Engineer: The target is a DUF488 domain-containing protein from Microbacteriaceae.

Target sequence: MNLRIKRVYDDAAVDDGCRILVDRLWPRGVTKERAQLDAWLKEIAPSPDLRTWWNHDPERQDEFAIRYRAELDGNPATMQAVIELREFAAQGGTSTLLYGAKDPEVNHAQILADYLGASTHIGDSVADLRSTRMPDGPLPSVHGS

Starting minibinder sequence: MRFTVYWFMSVGDDERATPGVFEADYSDVEEMKRDILSSTRRLAEKAGFDVESLEAKIEDDGSGLWEQAQVDVKLKGSDETLYFEFELIAIQ

Folding the sequences together gives this model.
Amino acid sequence: MNLRIKRVYDDAAVDDGCRILVDRLWPRGVTKERAQLDAWLKEIAPSPDLRTWWNHDPERQDEFAIRYRAELDGNPATMQAVIELREFAAQGGTSTLLYGAKDPEVNHAQILADYLGASTHIGDSVADLRSTRMPDGPLPSVHGS
Amino acid sequence: MRFTVYWFMSVGDDERATPGVFEADYSDVEEMKRDILSSTRRLAEKAGFDVESLEAKIEDDGSGLWEQAQVDVKLKGSDETLYFEFELIAIQ
């Protein structure tokens, strides 16, 4: 899967591939013609309550990422949108997640891209993370060694 | 129909907004539009701004007046604009 993020205000390019808007609200000042979307998955965005609490506050970014990932894992409407996005990405080629926020480091689109990318690299990333973790069950002291 | 109405007020190009939420009943889109405009003025004035005029912006594609509204606020004696965003979510 080739997954990118890009501001919706940046010009559409042929190498964007599948263009998917992941904001909950339609971006101010953007026409449908200019956006050139293949899909608008508004339910994949953070819930209205979470967005209101977060309010693009960089001091809350770490907690926001935890709560947003929890929505991606457990909120039914959001889970359905994740399934739909993965189906777009499974068609091959590039998928570009479009967002409106100014700061590429303080936005949900990067968190979403990391979430989807981790699942895409399940054989490489997830397995490595699990195999390097020390869960509570392992033998922290093995007698005879 | 009953809605939870989320709103955000931004001053100029400041990305951080003043957020808020209220509940409202609307029977049709015209009632909603009137309340959105009156709410915009009320909220701006409560925040200490001197309102000159309001302009509702209706995005032709991907935007719905039932689900989303945008209002620009011109201020007396200032070149700054307030930007209001509203999201209306129906309550079951």

Analyst: Every structure and change in binding described here is computed rather than measured.

Engineer: Binder loop residue D61 rests against the target's K32. After D61→K, how well does the design bind?

Analyst: Probably about as well as before, by the prediction, so the starting design remains the template, the best design so far. The lysine puts a positive charge near target K32. That costs nothing evident, suggesting that this loop contact contributes little.

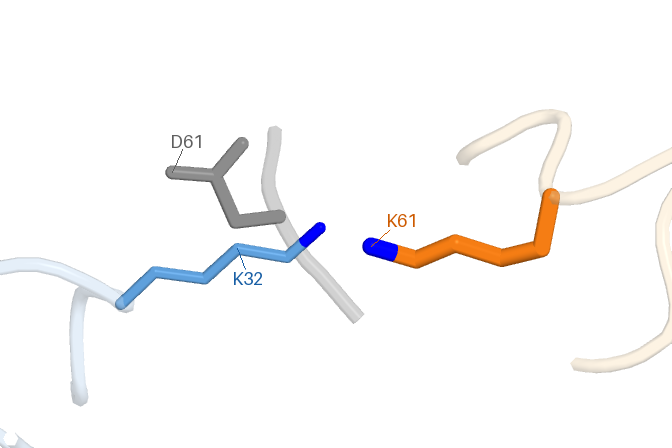
D61→K beside target K32, with the old binder laid onto the new pose, the old side chain gray, the new one orange and the target blue. These views use one predicted model apiece and draw its polar contacts as dashes; some don't hold up in repeat predictions, and the text doesn't count them.

Engineer: Binder Y6, on the first strand, touches target P48 and D49 and hydrogen-bonds to D49. Binder loop residue E15 lies against target K102 and bonds to its backbone. Are Y6→H and E15→Y together deleterious?

Analyst: Yes, predicted binding is worse, and both are dropped. H6 retains the old contacts and adds a hydrogen bond to target T52, while Y15 touches target K102 and D103 without the backbone bond. The pose shifts, and binder P19 leaves target T52. The lost bond may matter, but neither substitution can be blamed alone.

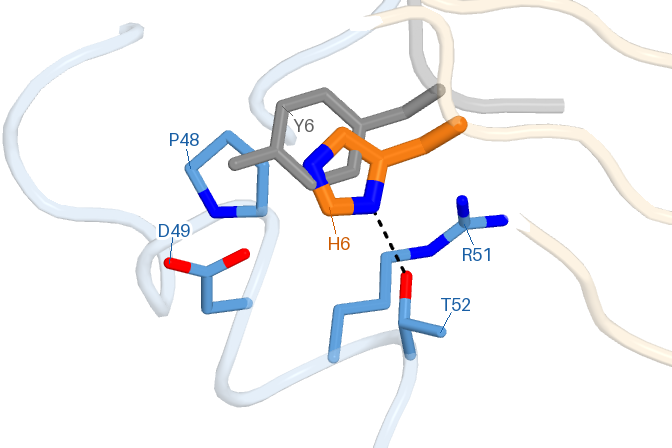
Y6→H with target P48, D49, R51 and T52.

Engineer: On the binder's fifth strand, E87 lies against target R24 and L25 and forms a salt bridge with R24. Does E87→R weaken or strengthen the grip?

Analyst: It is predicted to weaken it greatly, so the template stands. No reliable pose emerges from which to read new contacts. A plausible cause is repulsion between the new arginine and target R24.

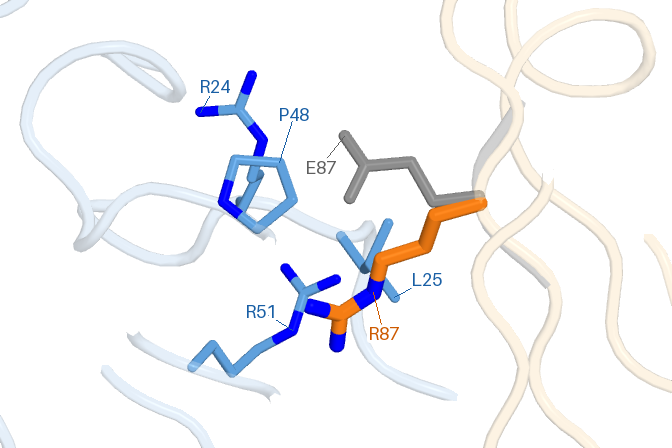
E87→R laid onto the earlier pose, with target R24, L25, P48 and R51.

Engineer: In the binder loop, D61 meets target K32 and G62 grazes target W40. How does the design bind after D61→H and G62→I?

Analyst: About as well as before in the model, and neither is kept. H61 reaches target W26, K32 and W40, while I62 just brushes target K42. Wider contact from this loop apparently adds little.

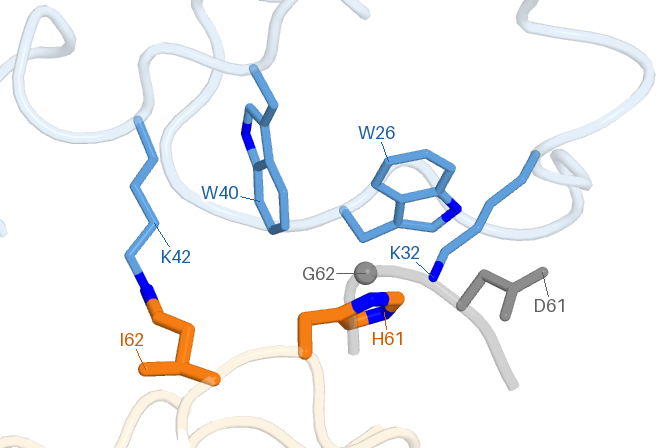
D61→H and G62→I with target W26, K32, W40 and K42, the old binder laid onto the new pose.

Engineer: Binder E15 touches target K102 and hydrogen-bonds to its backbone. Is E15→D deleterious?

Analyst: No, it is predicted to be advantageous, and it enters the template. D15 bonds to the backbones of both K102 and D103 on the target and nestles against H56, A101 and K102. Binder Q70 also gains a bond to the backbone of target W26. Aspartate carries the same charge on a side chain one carbon shorter, which probably places its carboxylate better for accepting backbone hydrogen bonds.

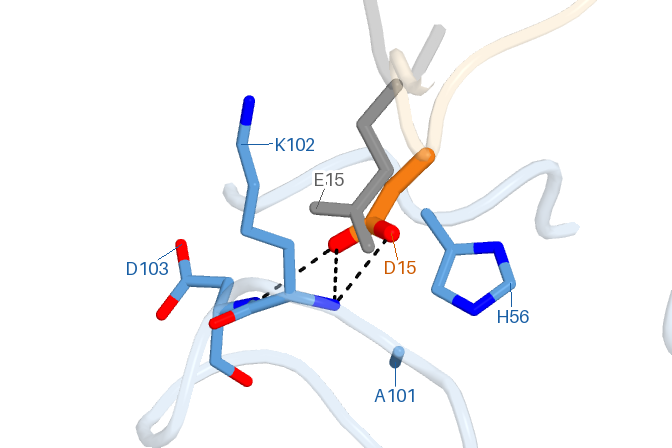
E15→D with target H56, A101, K102 and D103.

Engineer: F8, on the binder's first strand, sits against target R51 and T52. Does F8→W loosen or tighten the grip?

Analyst: It tightens the predicted grip and is carried forward. W8 spans target L25, P48 and R51 and hydrogen-bonds to T52. Binder E85 gains contact with target L25, while binder I89 loses target P48. The larger ring probably helps by covering the nonpolar leucine and proline surface.

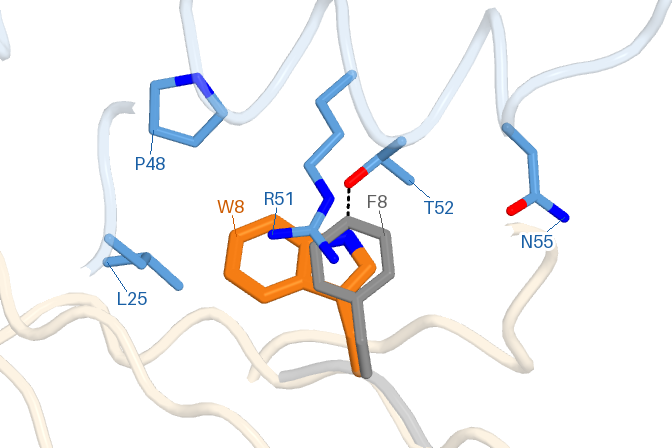
F8→W with target L25, P48, R51, T52 and N55.

Engineer: In this template, neither binder E59, on the third strand, nor D61 has a steady target contact. How is binding after E59→N and D61→N?

Analyst: It is expected to stay about the same, so the template does too. Both asparagines touch target W26, and N61 also meets K32. These small polar groups may bury too little surface to matter.

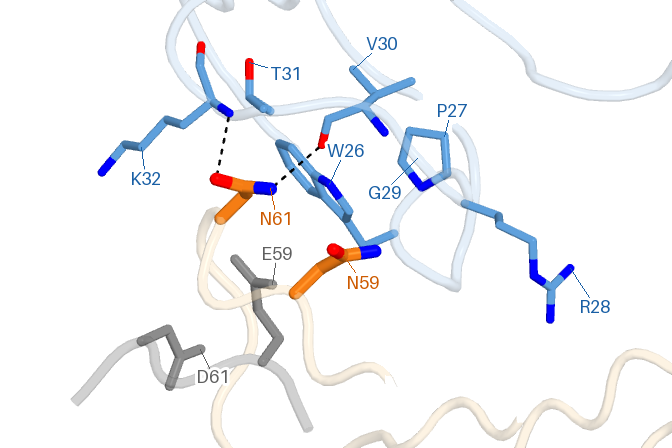
E59→N and D61→N with target W26 through K32, the old binder laid onto the new pose.

Engineer: I91, in the binder's tail, makes no lasting contact with the target. Is I91→E harmful?

Analyst: No, it is computed to be neutral and is not adopted. The glutamate finds no steady partner either, which probably explains why trading a nonpolar side chain for a charged one matters so little.

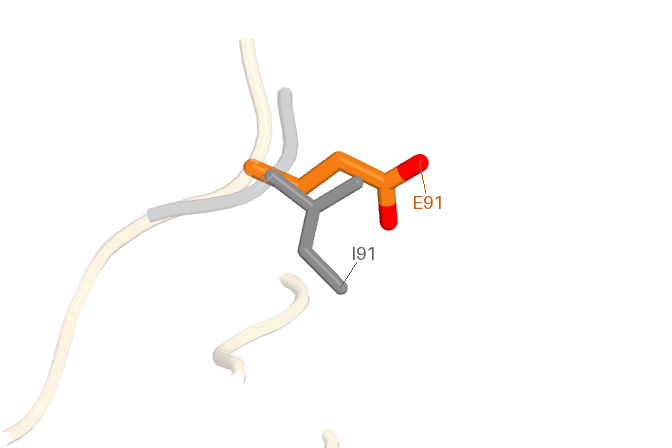
I91→E, with no target residue near enough to be drawn.

Engineer: Binder S10, on the first strand, has no steady contact, while E87 touches target L25 and pairs with R24. Do S10→H and E87→F weaken or strengthen the grip?

Analyst: They strengthen it in the prediction, and both join the template. F87 lies against target R24, L25 and P48, while H10 only skims R51. Binder Q68 gains a bond to the backbone of target R24, and binder W8 loses its bond to target T52. Aromatic packing may more than repay the lost salt bridge, though the two substitutions' shares cannot be separated.

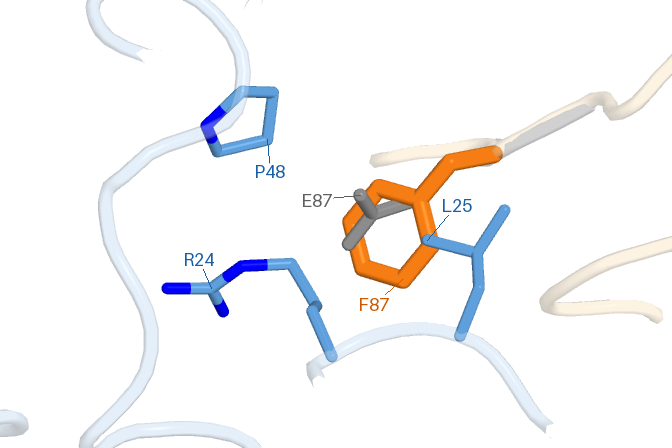
E87→F with target R24, L25 and P48.

Engineer: Binder loop residue T81 only grazes target R28. After T81→D, how well does the design bind?

Analyst: Predicted binding is much as before, and T81 stays. The aspartate forms a salt bridge with target R28, but the cost of drawing both charges out of water may cancel their attraction.

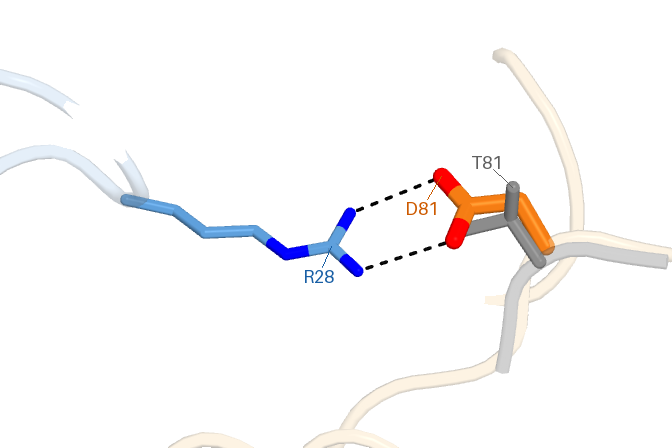
T81→D with target R28.

Engineer: Is T81→N, at that same glancing contact with target R28, deleterious?

Analyst: No, it is modelled as neutral, leaving the template unchanged. The asparagine hydrogen-bonds to target R28. That arginine seems to offer little reward for another partner here, charged or neutral.

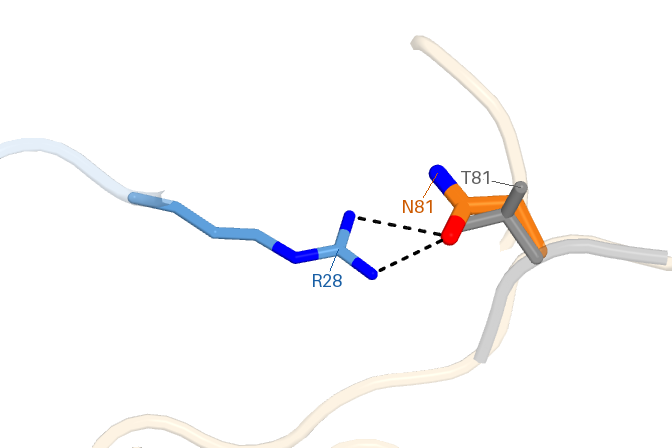
T81→N with target R28.

Engineer: D72, on the binder's fourth strand, has a salt bridge with target R28. Does D72→Q weaken or strengthen the hold?

Analyst: Neither; the predicted hold is essentially unchanged, and D72 remains. Q72 scarcely reaches target R28, and binder Q70 loses contact with it. However, the backbone of binder G12 now bonds to that arginine, and binder W8 regains its bond to target T52, which may compensate.

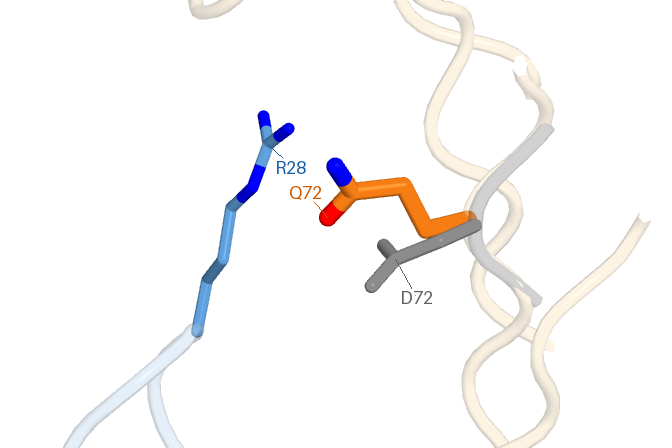
D72→Q with target R28.

Engineer: Binder E59 now brushes target W26. How does the design bind after E59→L?

Analyst: About as well as the template, according to the model, so it is set aside. The leucine settles against target W40, a chemically suitable nonpolar pairing that may be too peripheral to count.

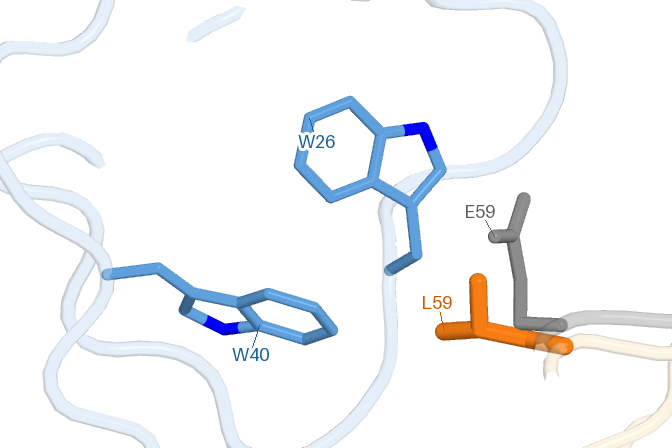
E59→L with target W26 and W40.

Engineer: Binder loop residue R16 lies along target H56 and D57. Does R16→K harm binding?

Analyst: No, the prediction is neutral, and R16 is retained. The lysine touches target N55 and H56 instead. One long, positive side chain seems able to stand in for the other.

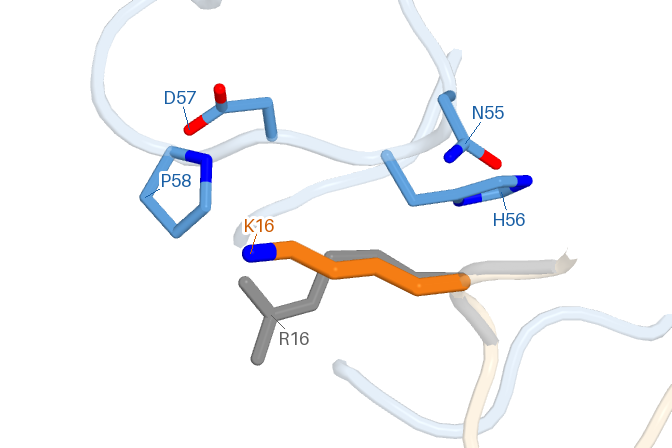
R16→K with target N55, H56, D57 and P58.

Engineer: Binder D15 touches target H56, A101 and K102 and bonds to the backbones of K102 and D103. The backbone of binder A17 bonds to target N55. Do D15→Y and A17→G weaken or strengthen the grip?

Analyst: They weaken the predicted grip severely and are discarded. Y15 touches target H56, G100 and A101 but makes neither backbone bond, while G17 keeps the bond to target N55. Losing the carboxylate is a likely cause, consistent with the earlier variant containing Y15. Glycine could also loosen the loop, however, and neither variant isolates the tyrosine.

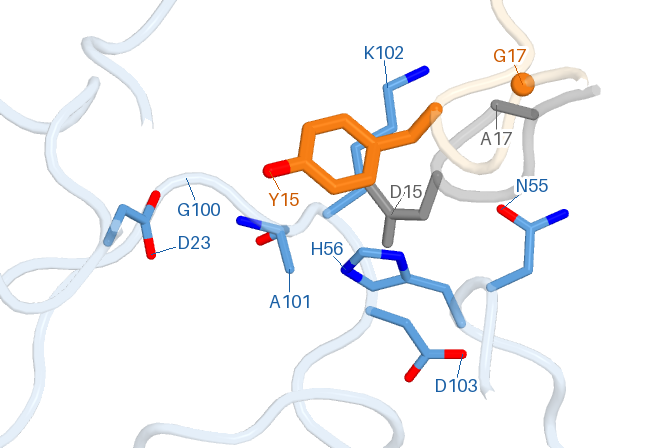
D15→Y and A17→G with target N55, H56 and G100 through D103.

Engineer: Q68, on the binder's fourth strand, touches target L25 and bonds to the backbones of R24 and W26. How is binding after Q68→S?

Analyst: It is computed to be about the same, and Q68 stays. Serine loses both bonds and hardly reaches target L25. The contacts do not explain why this is tolerated.

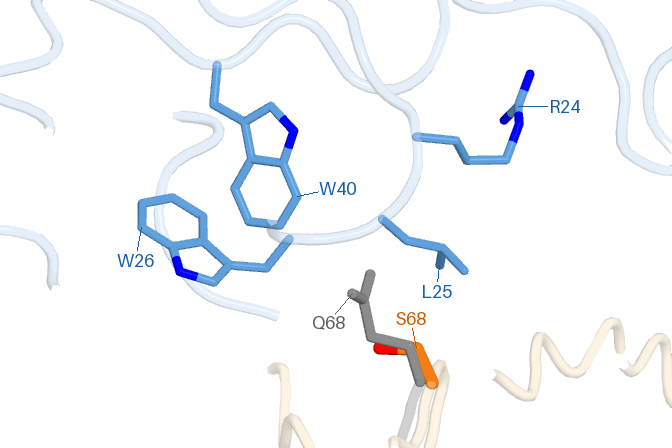
Q68→S with target R24, L25, W26 and W40.

Engineer: Binder E59 and T81 lightly touch target W26 and R28, respectively. Is combining E59→L with T81→D deleterious?

Analyst: No, the pair is predicted to be neutral, like each alone, and is not kept. D81 again bridges to target R28, while L59 only skims target W26 and S141. The leucine's changing partners suggest that it has no well-defined pocket.

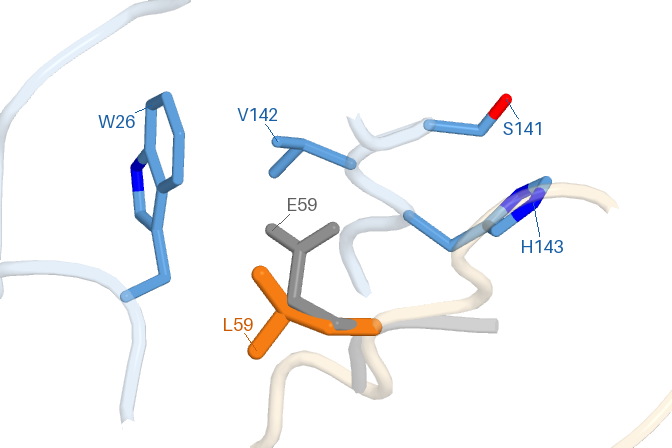
E59→L with target W26, S141, V142 and H143.

Engineer: Binder Q68 still meets target L25 and the backbones of R24 and W26. Does Q68→A weaken or strengthen the grip?

Analyst: Neither, in the prediction, so the template holds. Alanine's side chain cannot hydrogen-bond and makes only faint contact with target L25. Together with the serine variant, this suggests that the glutamine's bonds do little more than replace bonds to water.

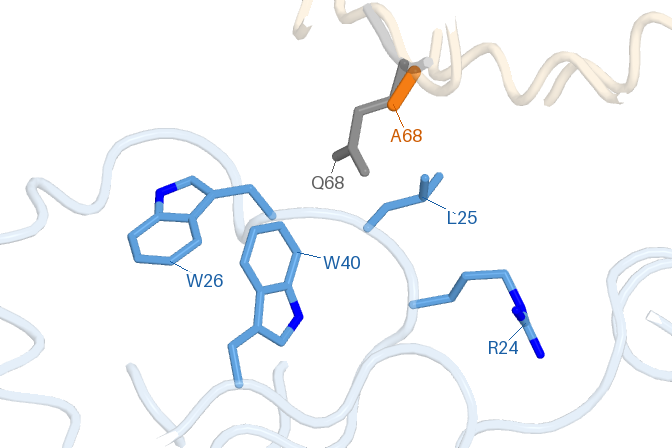
Q68→A with target R24, L25, W26 and W40.

Engineer: Which design ranks best overall?

Analyst: The one carrying F8→W, S10→H, E15→D and E87→F. It is predicted to bind far better than the start, with a confidently modelled interface.

Its sequence: MRFTVYWWMHVGDDDRATPGVFEADYSDVEEMKRDILSSTRRLAEKAGFDVESLEAKIEDDGSGLWEQAQVDVKLKGSDETLYFEFFLIAIQ

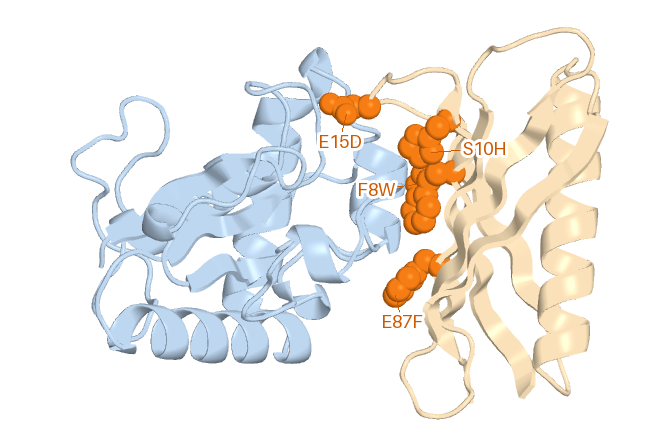
The whole final complex, with the target pale blue, the binder pale orange and side chains that differ from the start as orange spheres.

Engineer: What does this target want from a binder?

Analyst: The predictions favor a short acidic side chain at binder position 15, where aspartate engages the backbone of target K102 and D103. They also favor aromatic cover over target L25, P48 and the neighboring R24 and R51, supplied by binder W8 and probably F87, whose gain comes jointly with H10. Around these, binder Y6 meets target P48 and D49, the backbone of binder A17 bonds to target N55, and binder E67 pairs with target K42, though their individual worth is unresolved.

The predictions disfavor arginine at binder position 87, close to target R24, and both combinations that put tyrosine at 15. They are largely indifferent to the substitutions at binder positions 16, 59, 61, 62, 68, 72, 81 and 91, even where a salt bridge or hydrogen bond comes or goes. What they appear to reward is a well-placed carboxylate in the loop and broad aromatic packing from the strands.